User: A tryptophan sits in a loop at this site on the target, a DUF2147 domain-containing protein from Alphaproteobacteria. What does a minibinder need around it?

Target sequence: MLTMLFAMAAAAQSADSVVGTWHSPVKNGIIDIQKCGSSLCGTLQSGDDIKANPAAKDVNNKDEAQRGRQLKGIQMLSGFSWDGSAWSGGKVYNPSDGGTYSGKITPVDANSLKLRGCIIWPACKTDTWTRVR

Starting binder: QEEELEELREEYIEASYERAYRERGGGREELPPRGERKFTEKDRERFSNFPGQFFPDEIDEIFEQIKSYSPERKREFMRKLREFIRRLRRDR

Predicted structure:
Amino acid sequence: MLTMLFAMAAAAQSADSVVGTWHSPVKNGIIDIQKCGSSLCGTLQSGDDIKANPAAKDVNNKDEAQRGRQLKGIQMLSGFSWDGSAWSGGKVYNPSDGGTYSGKITPVDANSLKLRGCIIWPACKTDTWTRVR
Amino acid sequence: QEEELEELREEYIEASYERAYRERGGGREELPPRGERKFTEKDRERFSNFPGQFFPDEIDEIFEQIKSYSPERKREFMRKLREFIRRLRRDR
Repeated sequence: MLTMLFAMAAAAQSADSVVGTWHSPVKNGIIDIQKCGSSLCGTLQSGDDIKANPAAKDVNNKDEAQRGRQLKGIQMLSGFSWDGSAWSGGKVYNPSDGGTYSGKITPVDANSLKLRGCIIWPACKTDTWTRVR
Repeated sequence: QEEELEELREEYIEASYERAYRERGGGREELPPRGERKFTEKDRERFSNFPGQFFPDEIDEIFEQIKSYSPERKREFMRKLREFIRRLRRDR
């Protein structure tokens, strides 16, 4: 079995390289990604709507009981599993339309990742997120 | 079925235009005739920034790929896209 221990040690770190604070091109969102159990948890910390109104609410949520919650701090990413090269099988919540999409997060390098969100594959869009910290 | 896929593609484009038109401040009773409907550059920017919204050329590419899928995969795709179309029309 070829192990890439000497040249590919970064591959083992690639799973955890997505932890951190990230900028999304979607409304300039700032998302904090942490590990939560064997999955990832991603929370929305800032963005165009939050900067315009720090008290902005999750008004497009399909669950009426959740519409009163503040946008800042909502969970956007959940349910991911590491498949050896990417975090897949997850969910991405988009507060702009209230939709929850199938998600895949692929580390690219230390300061970038790709987020793919799908209605159902192959109806997907992929964004590149860049590290803030 | 190929006919159902084509009808759904057209419905998606129509719903997407209706949504974009309302976002620009247009009323639903004032929709232009279908032959005059055009997406703007602002619509393209908005569609690029939202998961689940696809510009017409993007949706065409997706539907071409779907033609080669199993009937079960096609039905699942159509069911999900119909749910999304309802969201496009209902929330705005």

Expert: Comparing each candidate with the incumbent, the best design so far, is a way to find out. The structures and binding effects here may be plausible, but all are computed and none is measured. Residues belong to the binder unless marked as the target's.

User: Loop residue F54 lies against target I119, A123, C124 and K125. Good or bad for binding: F54M?

Expert: Bad, by prediction, so the starting design remains the incumbent. The candidate has no reliable placement on the target, which leaves no new contacts to read. Methionine is hydrophobic too, but its flexible chain probably cannot replace a broad, rigid ring.

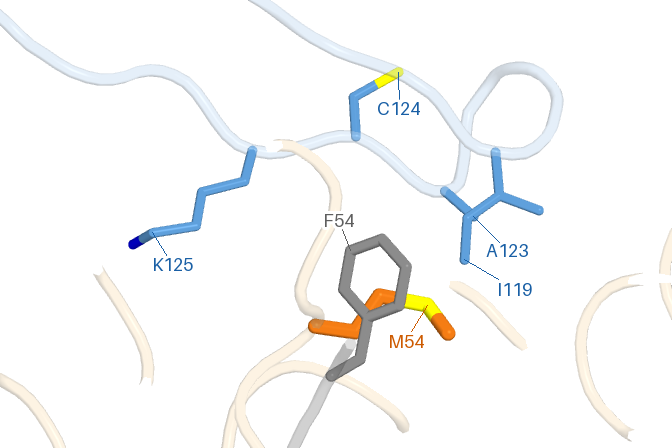
F54M is shown with the old side chain in gray, the new one in orange, and target I119, A123, C124 and K125 in blue. In every panel, a dashed line is a polar contact in that particular model; the text follows the consensus of the predictions, so the two can differ.

User: Y69, in another loop, rests on that tryptophan, target W121, and on target P122. Is Y69M an upgrade?

Expert: Yes, a predicted upgrade, and it becomes the incumbent. M69 keeps both partners. A flexible, nonpolar chain may settle against these rings more easily than tyrosine does.

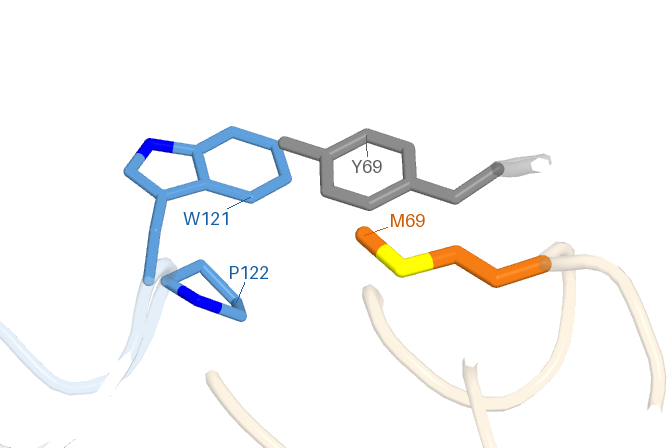
Y69M appears beside target W121 and P122.

User: Loop residue P51 touches target Y101 and G117, while F84 in helix 4 meets target Y101 and I119. Can you tell me whether P51D with F84M damages the interface?

Expert: Yes, predicted binding suffers badly, and the pair is dropped. No dependable bound arrangement emerges. Both substitutions remove a ring from beside target Y101, and one adds a charge, so either could be responsible.

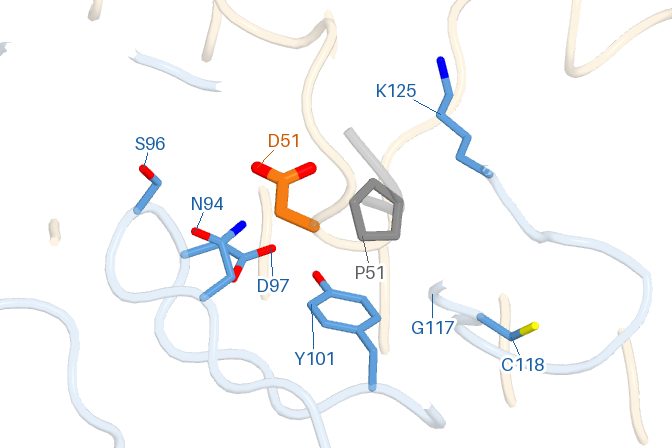
P51D is laid onto the earlier design's pose, near target D97, Y101 and G117.

User: R73 in helix 4 hydrogen-bonds to the backbone of target W121. Good or bad for binding: R73L?

Expert: Bad in the predictions, so arginine stays. L73 finds no lasting contact with the target. Its side chain cannot donate a hydrogen bond, which likely explains the setback.

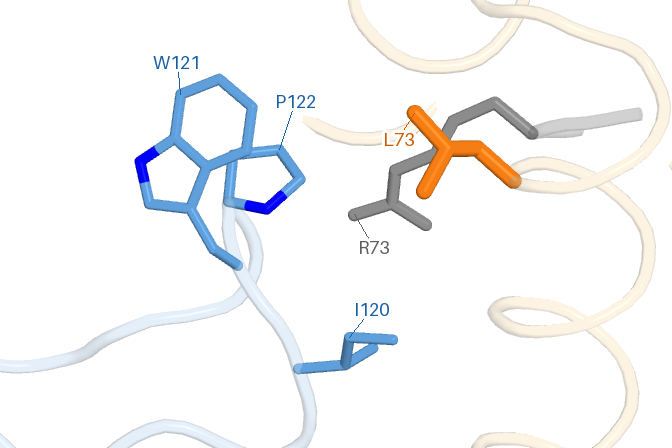
R73L is shown with target I120, W121 and P122.

User: R19 in helix 1 only grazes target S96 and D97. Is R19L an upgrade?

Expert: Yes, a computed upgrade, and it joins Y69M in the incumbent. L19 sits against target D97. Elsewhere, L88 reaches target D97 and N49 meets target D127, while F47 loses its backbone hydrogen bond to target K125. Leucine is no obvious partner for aspartate, so the benefit may come from the binder settling differently.

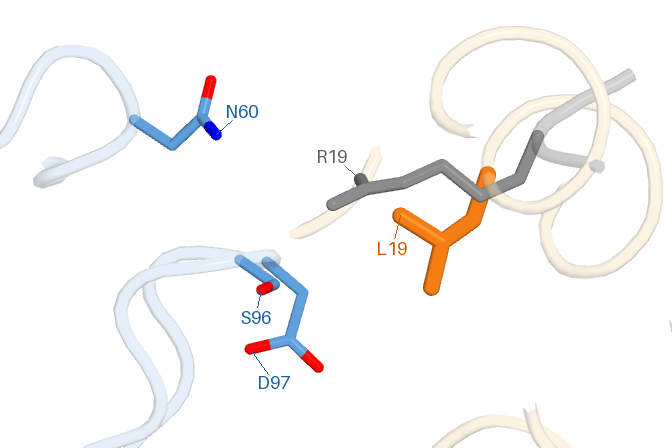
R19L appears near target N60, S96 and D97.

User: F47 in helix 2 now just brushes target K125, and F84 still meets target Y101 and I119. Does F47I with F84L damage the interface?

Expert: Yes, binding is expected to suffer greatly, and neither is kept. I47 has no steady partner, and L84 holds target I119 but loses target Y101. The recent N49 and L88 contacts vanish, though R87 reaches target G99 and R90 bonds to the backbone of target N60. Lost aromatic packing is a plausible cause, but this pair cannot isolate it.

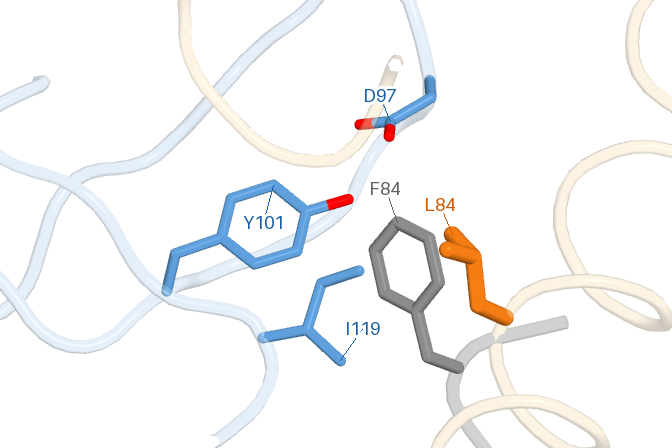
F84L is shown with target D97, Y101 and I119.

User: In the incumbent, F54 covers target A123, C124 and K125. Good or bad for binding: F54E?

Expert: Very bad, by prediction, so the incumbent stands. The candidate cannot be placed with confidence. Glutamate might seem to suit the nearby lysine, but it probably puts a charge on a largely nonpolar stretch of strand while giving up the ring's packing.

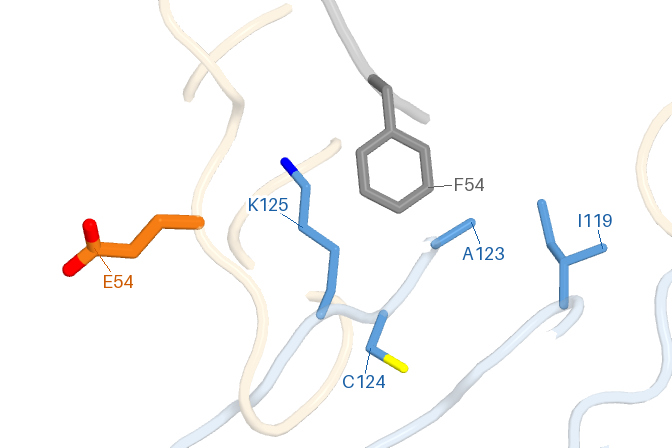
F54E is laid onto the earlier design's pose, beside target I119, A123, C124 and K125.

User: E23 in helix 1 forms a salt bridge with target K27, and E58 in helix 3 forms one with target K125. Is E23D with E58K an upgrade?

Expert: No, a steep predicted downgrade, and both are discarded. There is no trustworthy pose. Aspartate shortens the reach toward one target lysine, and K58 would face the other with a like charge. Repulsion seems the likelier problem, though the two effects are not separated.

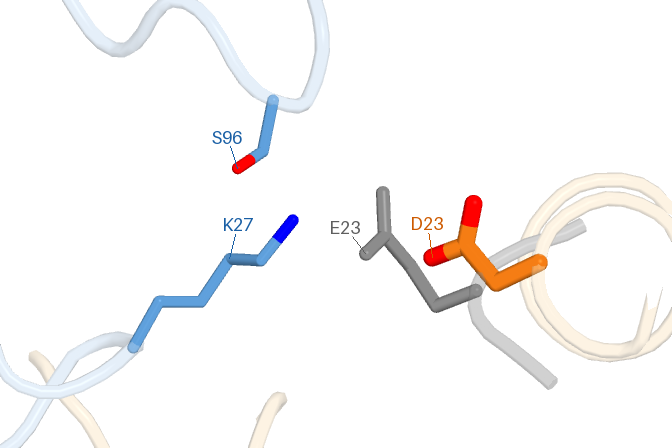
E23D is laid onto the earlier design's pose, near target K27 and S96.

User: In helix 4, F77 contacts target I120 and P122, and K80 leans on target I120. Would you be able to tell me whether F77W with K80L damages the interface?

Expert: Yes, modelled binding suffers severely, so the incumbent is unchanged. The binder adopts a different pose, with W77 against target Y101, I119, A123, C124 and K125, and L80 against target K125. Tryptophan may be too bulky for the original fit, although K80L could contribute.

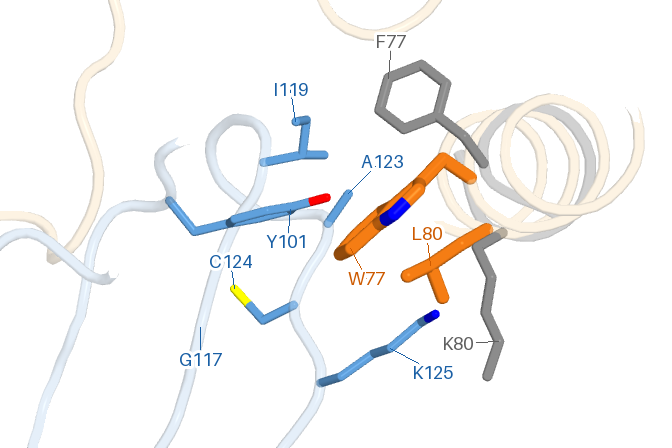
F77W and K80L are shown with the old binder laid onto the new pose, near target Y101, I119 and K125.

User: Take F77 alone, beside target I120 and P122. Good or bad for binding: F77A?

Expert: Bad, the predictions say, and it is set aside. A77 hardly reaches target I120. Also gone are the E23 salt bridge, the S48 backbone hydrogen bond to target K125, and the I66 contact with target P122. A methyl group probably leaves too much space unfilled.

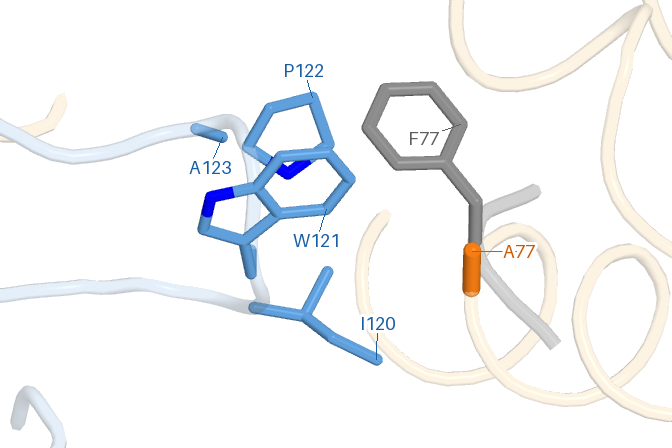
F77A appears with target I120, W121, P122 and A123.

User: Loop residue G52 skims target Y101 and I119, and I66 in helix 3 presses on target P122. Is G52S with I66Y an upgrade?

Expert: No, a computed downgrade, so neither carries forward. S52 touches and hydrogen-bonds to target D97, but Y66 has no stable contact. M69 also loses target W121, and R87 loses target K62. The new bond may not make up for poorer packing at the tryptophan loop, or the binder's loop may need glycine's flexibility.

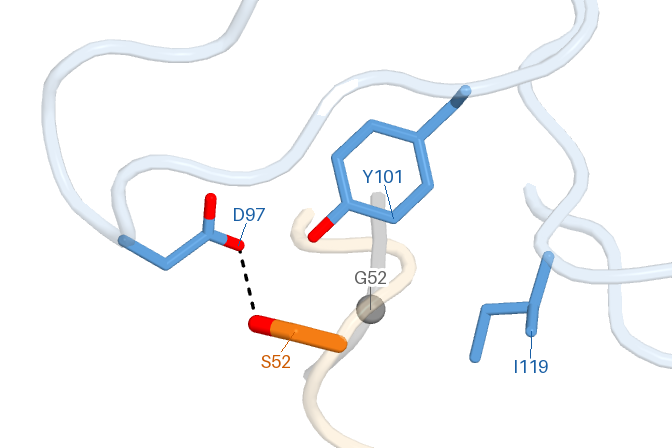
G52S is shown near target D97, Y101 and I119.

User: F84 spans target Y101 and I119. Does F84I on its own damage the interface?

Expert: Yes, predicted binding falls sharply, and phenylalanine stays. I84 retains only target I119, while E23 loses its salt bridge and F50 leaves target V26 and S96. The ring likely supplies the reach and flat face needed for target Y101, which also fits the candidates containing M84 and L84.

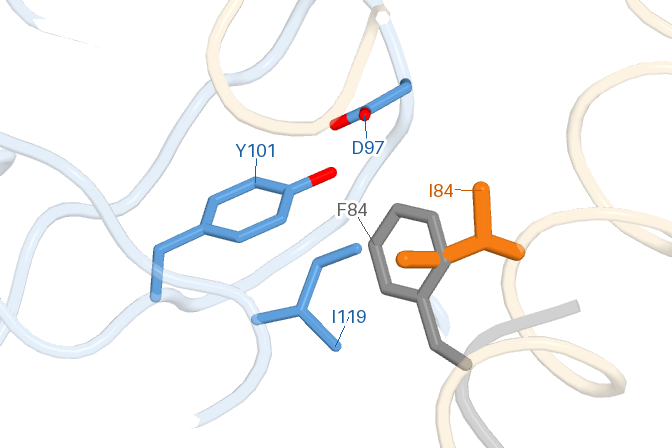
F84I appears beside target D97, Y101 and I119.

User: Y12 in helix 1 has a glancing contact with target I119, and F77 sits against target I120 and P122. Good or bad for binding: Y12F with F77V?

Expert: Good, by prediction, and both enter the incumbent. F12 still only grazes target I119. V77 keeps target I120, and I62 takes over from I66 at target P122. Valine may fill enough space where alanine does not, but the contacts do not clearly explain the gain, and neither substitution can take sole credit.

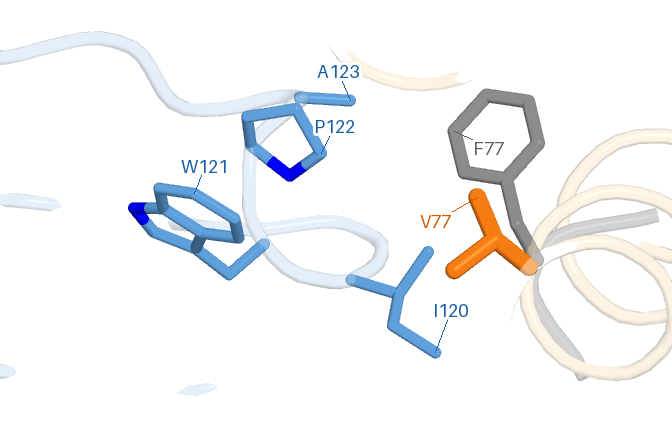
F77V is shown with target I120, W121, P122 and A123.

User: L19 rests against target D97, and R87 in helix 4 has a backbone hydrogen bond with target K62. Is L19R with R87D an upgrade?

Expert: Yes, a predicted upgrade, and this candidate becomes the incumbent. The restored R19 now forms a salt bridge with target D97, while D87 only brushes target K62. P51 gains a backbone hydrogen bond to target Y101, and E23 loses its bridge. Since leucine outranks arginine in the earlier single substitution, the gain may come from removing a positive charge near target K62, or arginine may suit the altered binder better.

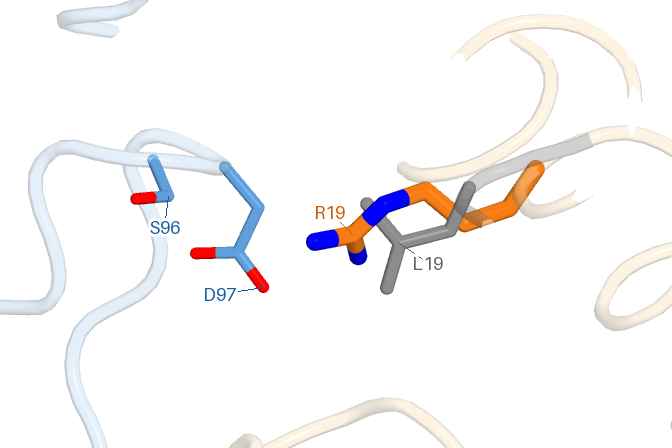
L19R appears next to target S96 and D97.

User: P51 both nestles against target Y101 and makes that backbone bond. Can you tell me whether P51E damages the interface?

Expert: Yes, binding is expected to suffer, so proline is retained. E51 meets target V26 instead. F50 leaves target S96 and picks up target Y101, G117 and K125, while S48 loses its bond to target K125 and N49 leaves target D127. Proline's rigidity probably holds this loop in a shape that fits.

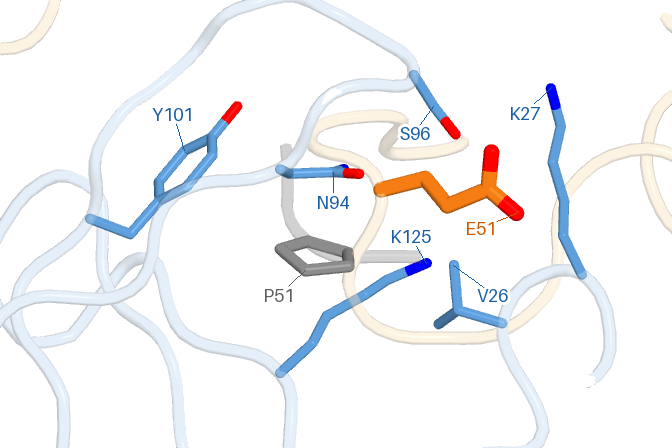
P51E is shown among target V26, S96, Y101 and K125.

User: F54 currently lies across target I119, A123, C124 and K125. Good or bad for binding: F54V?

Expert: Very bad in the predictions, and the incumbent holds. V54 makes only faint contact with target K125, and the backbone hydrogen bonds of S48 and P51 disappear. Together with methionine and glutamate, this suggests that the position needs a large, flat hydrophobic group, which may also brace the loop.

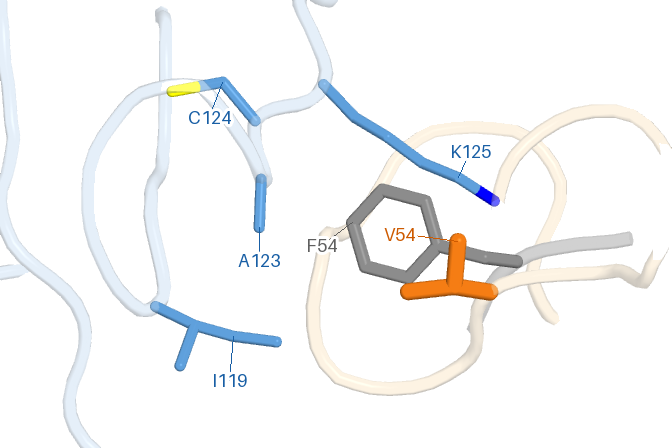
F54V appears with target I119, A123, C124 and K125.

User: Q65 in helix 3 touches target P122. Is Q65N an upgrade?

Expert: No, more of a sidegrade by prediction, so Q65 stays. N65 keeps the contact, and R92 newly touches target N60 and bonds to its backbone, with no clear net benefit. Either amide seems long enough here.

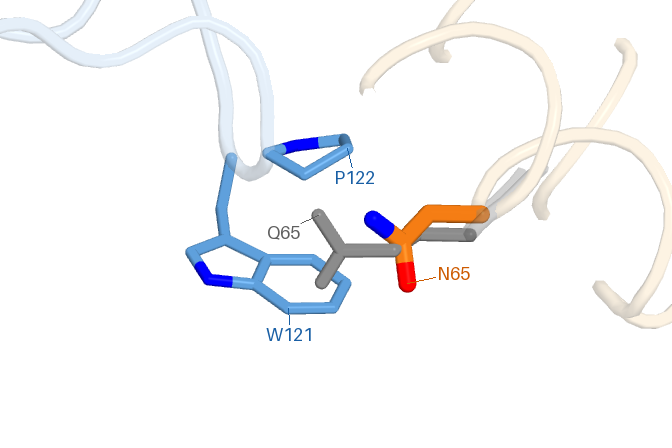
Q65N is shown beside target W121 and P122.

User: Which design comes out best overall?

Expert: The incumbent carrying Y12F, Y69M, F77V and R87D, with position 19 back at arginine. It is predicted to be far better than the start, and its interface is modelled with confidence.

Final binder: QEEELEELREEFIEASYERAYRERGGGREELPPRGERKFTEKDRERFSNFPGQFFPDEIDEIFEQIKSMSPERKREVMRKLREFIRDLRRDR

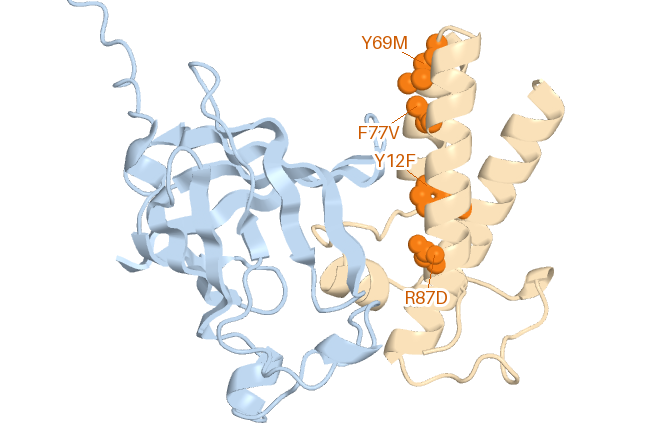
The final complex has the target in pale blue, the binder in pale orange, and side chains that differ from the start as orange spheres.

User: What does this target want from a binder?

Expert: The predictions favor two aromatic anchors: F54 across target I119, A123, C124 and K125, and F84 against target Y101 and I119. They also favor proline at 51, in a loop that makes backbone hydrogen bonds to target Y101 and K125.

Around target I120, W121 and P122, the preferred design uses medium-sized nonpolar side chains, M69 and V77, with R73 bonding to the backbone. Its charges complement the target's: E58 pairs with target K125, R19 pairs with target D97, and D87 lies near target K62. Support for V77, F12 and those three charges comes only from paired substitutions.

The predictions argue against nonaromatic replacements at 54 or 84, acids at 51, leucine at 73 and alanine at 77. Less certainly, they discourage a positive charge at 58, tyrosine at 66 and tryptophan at 77.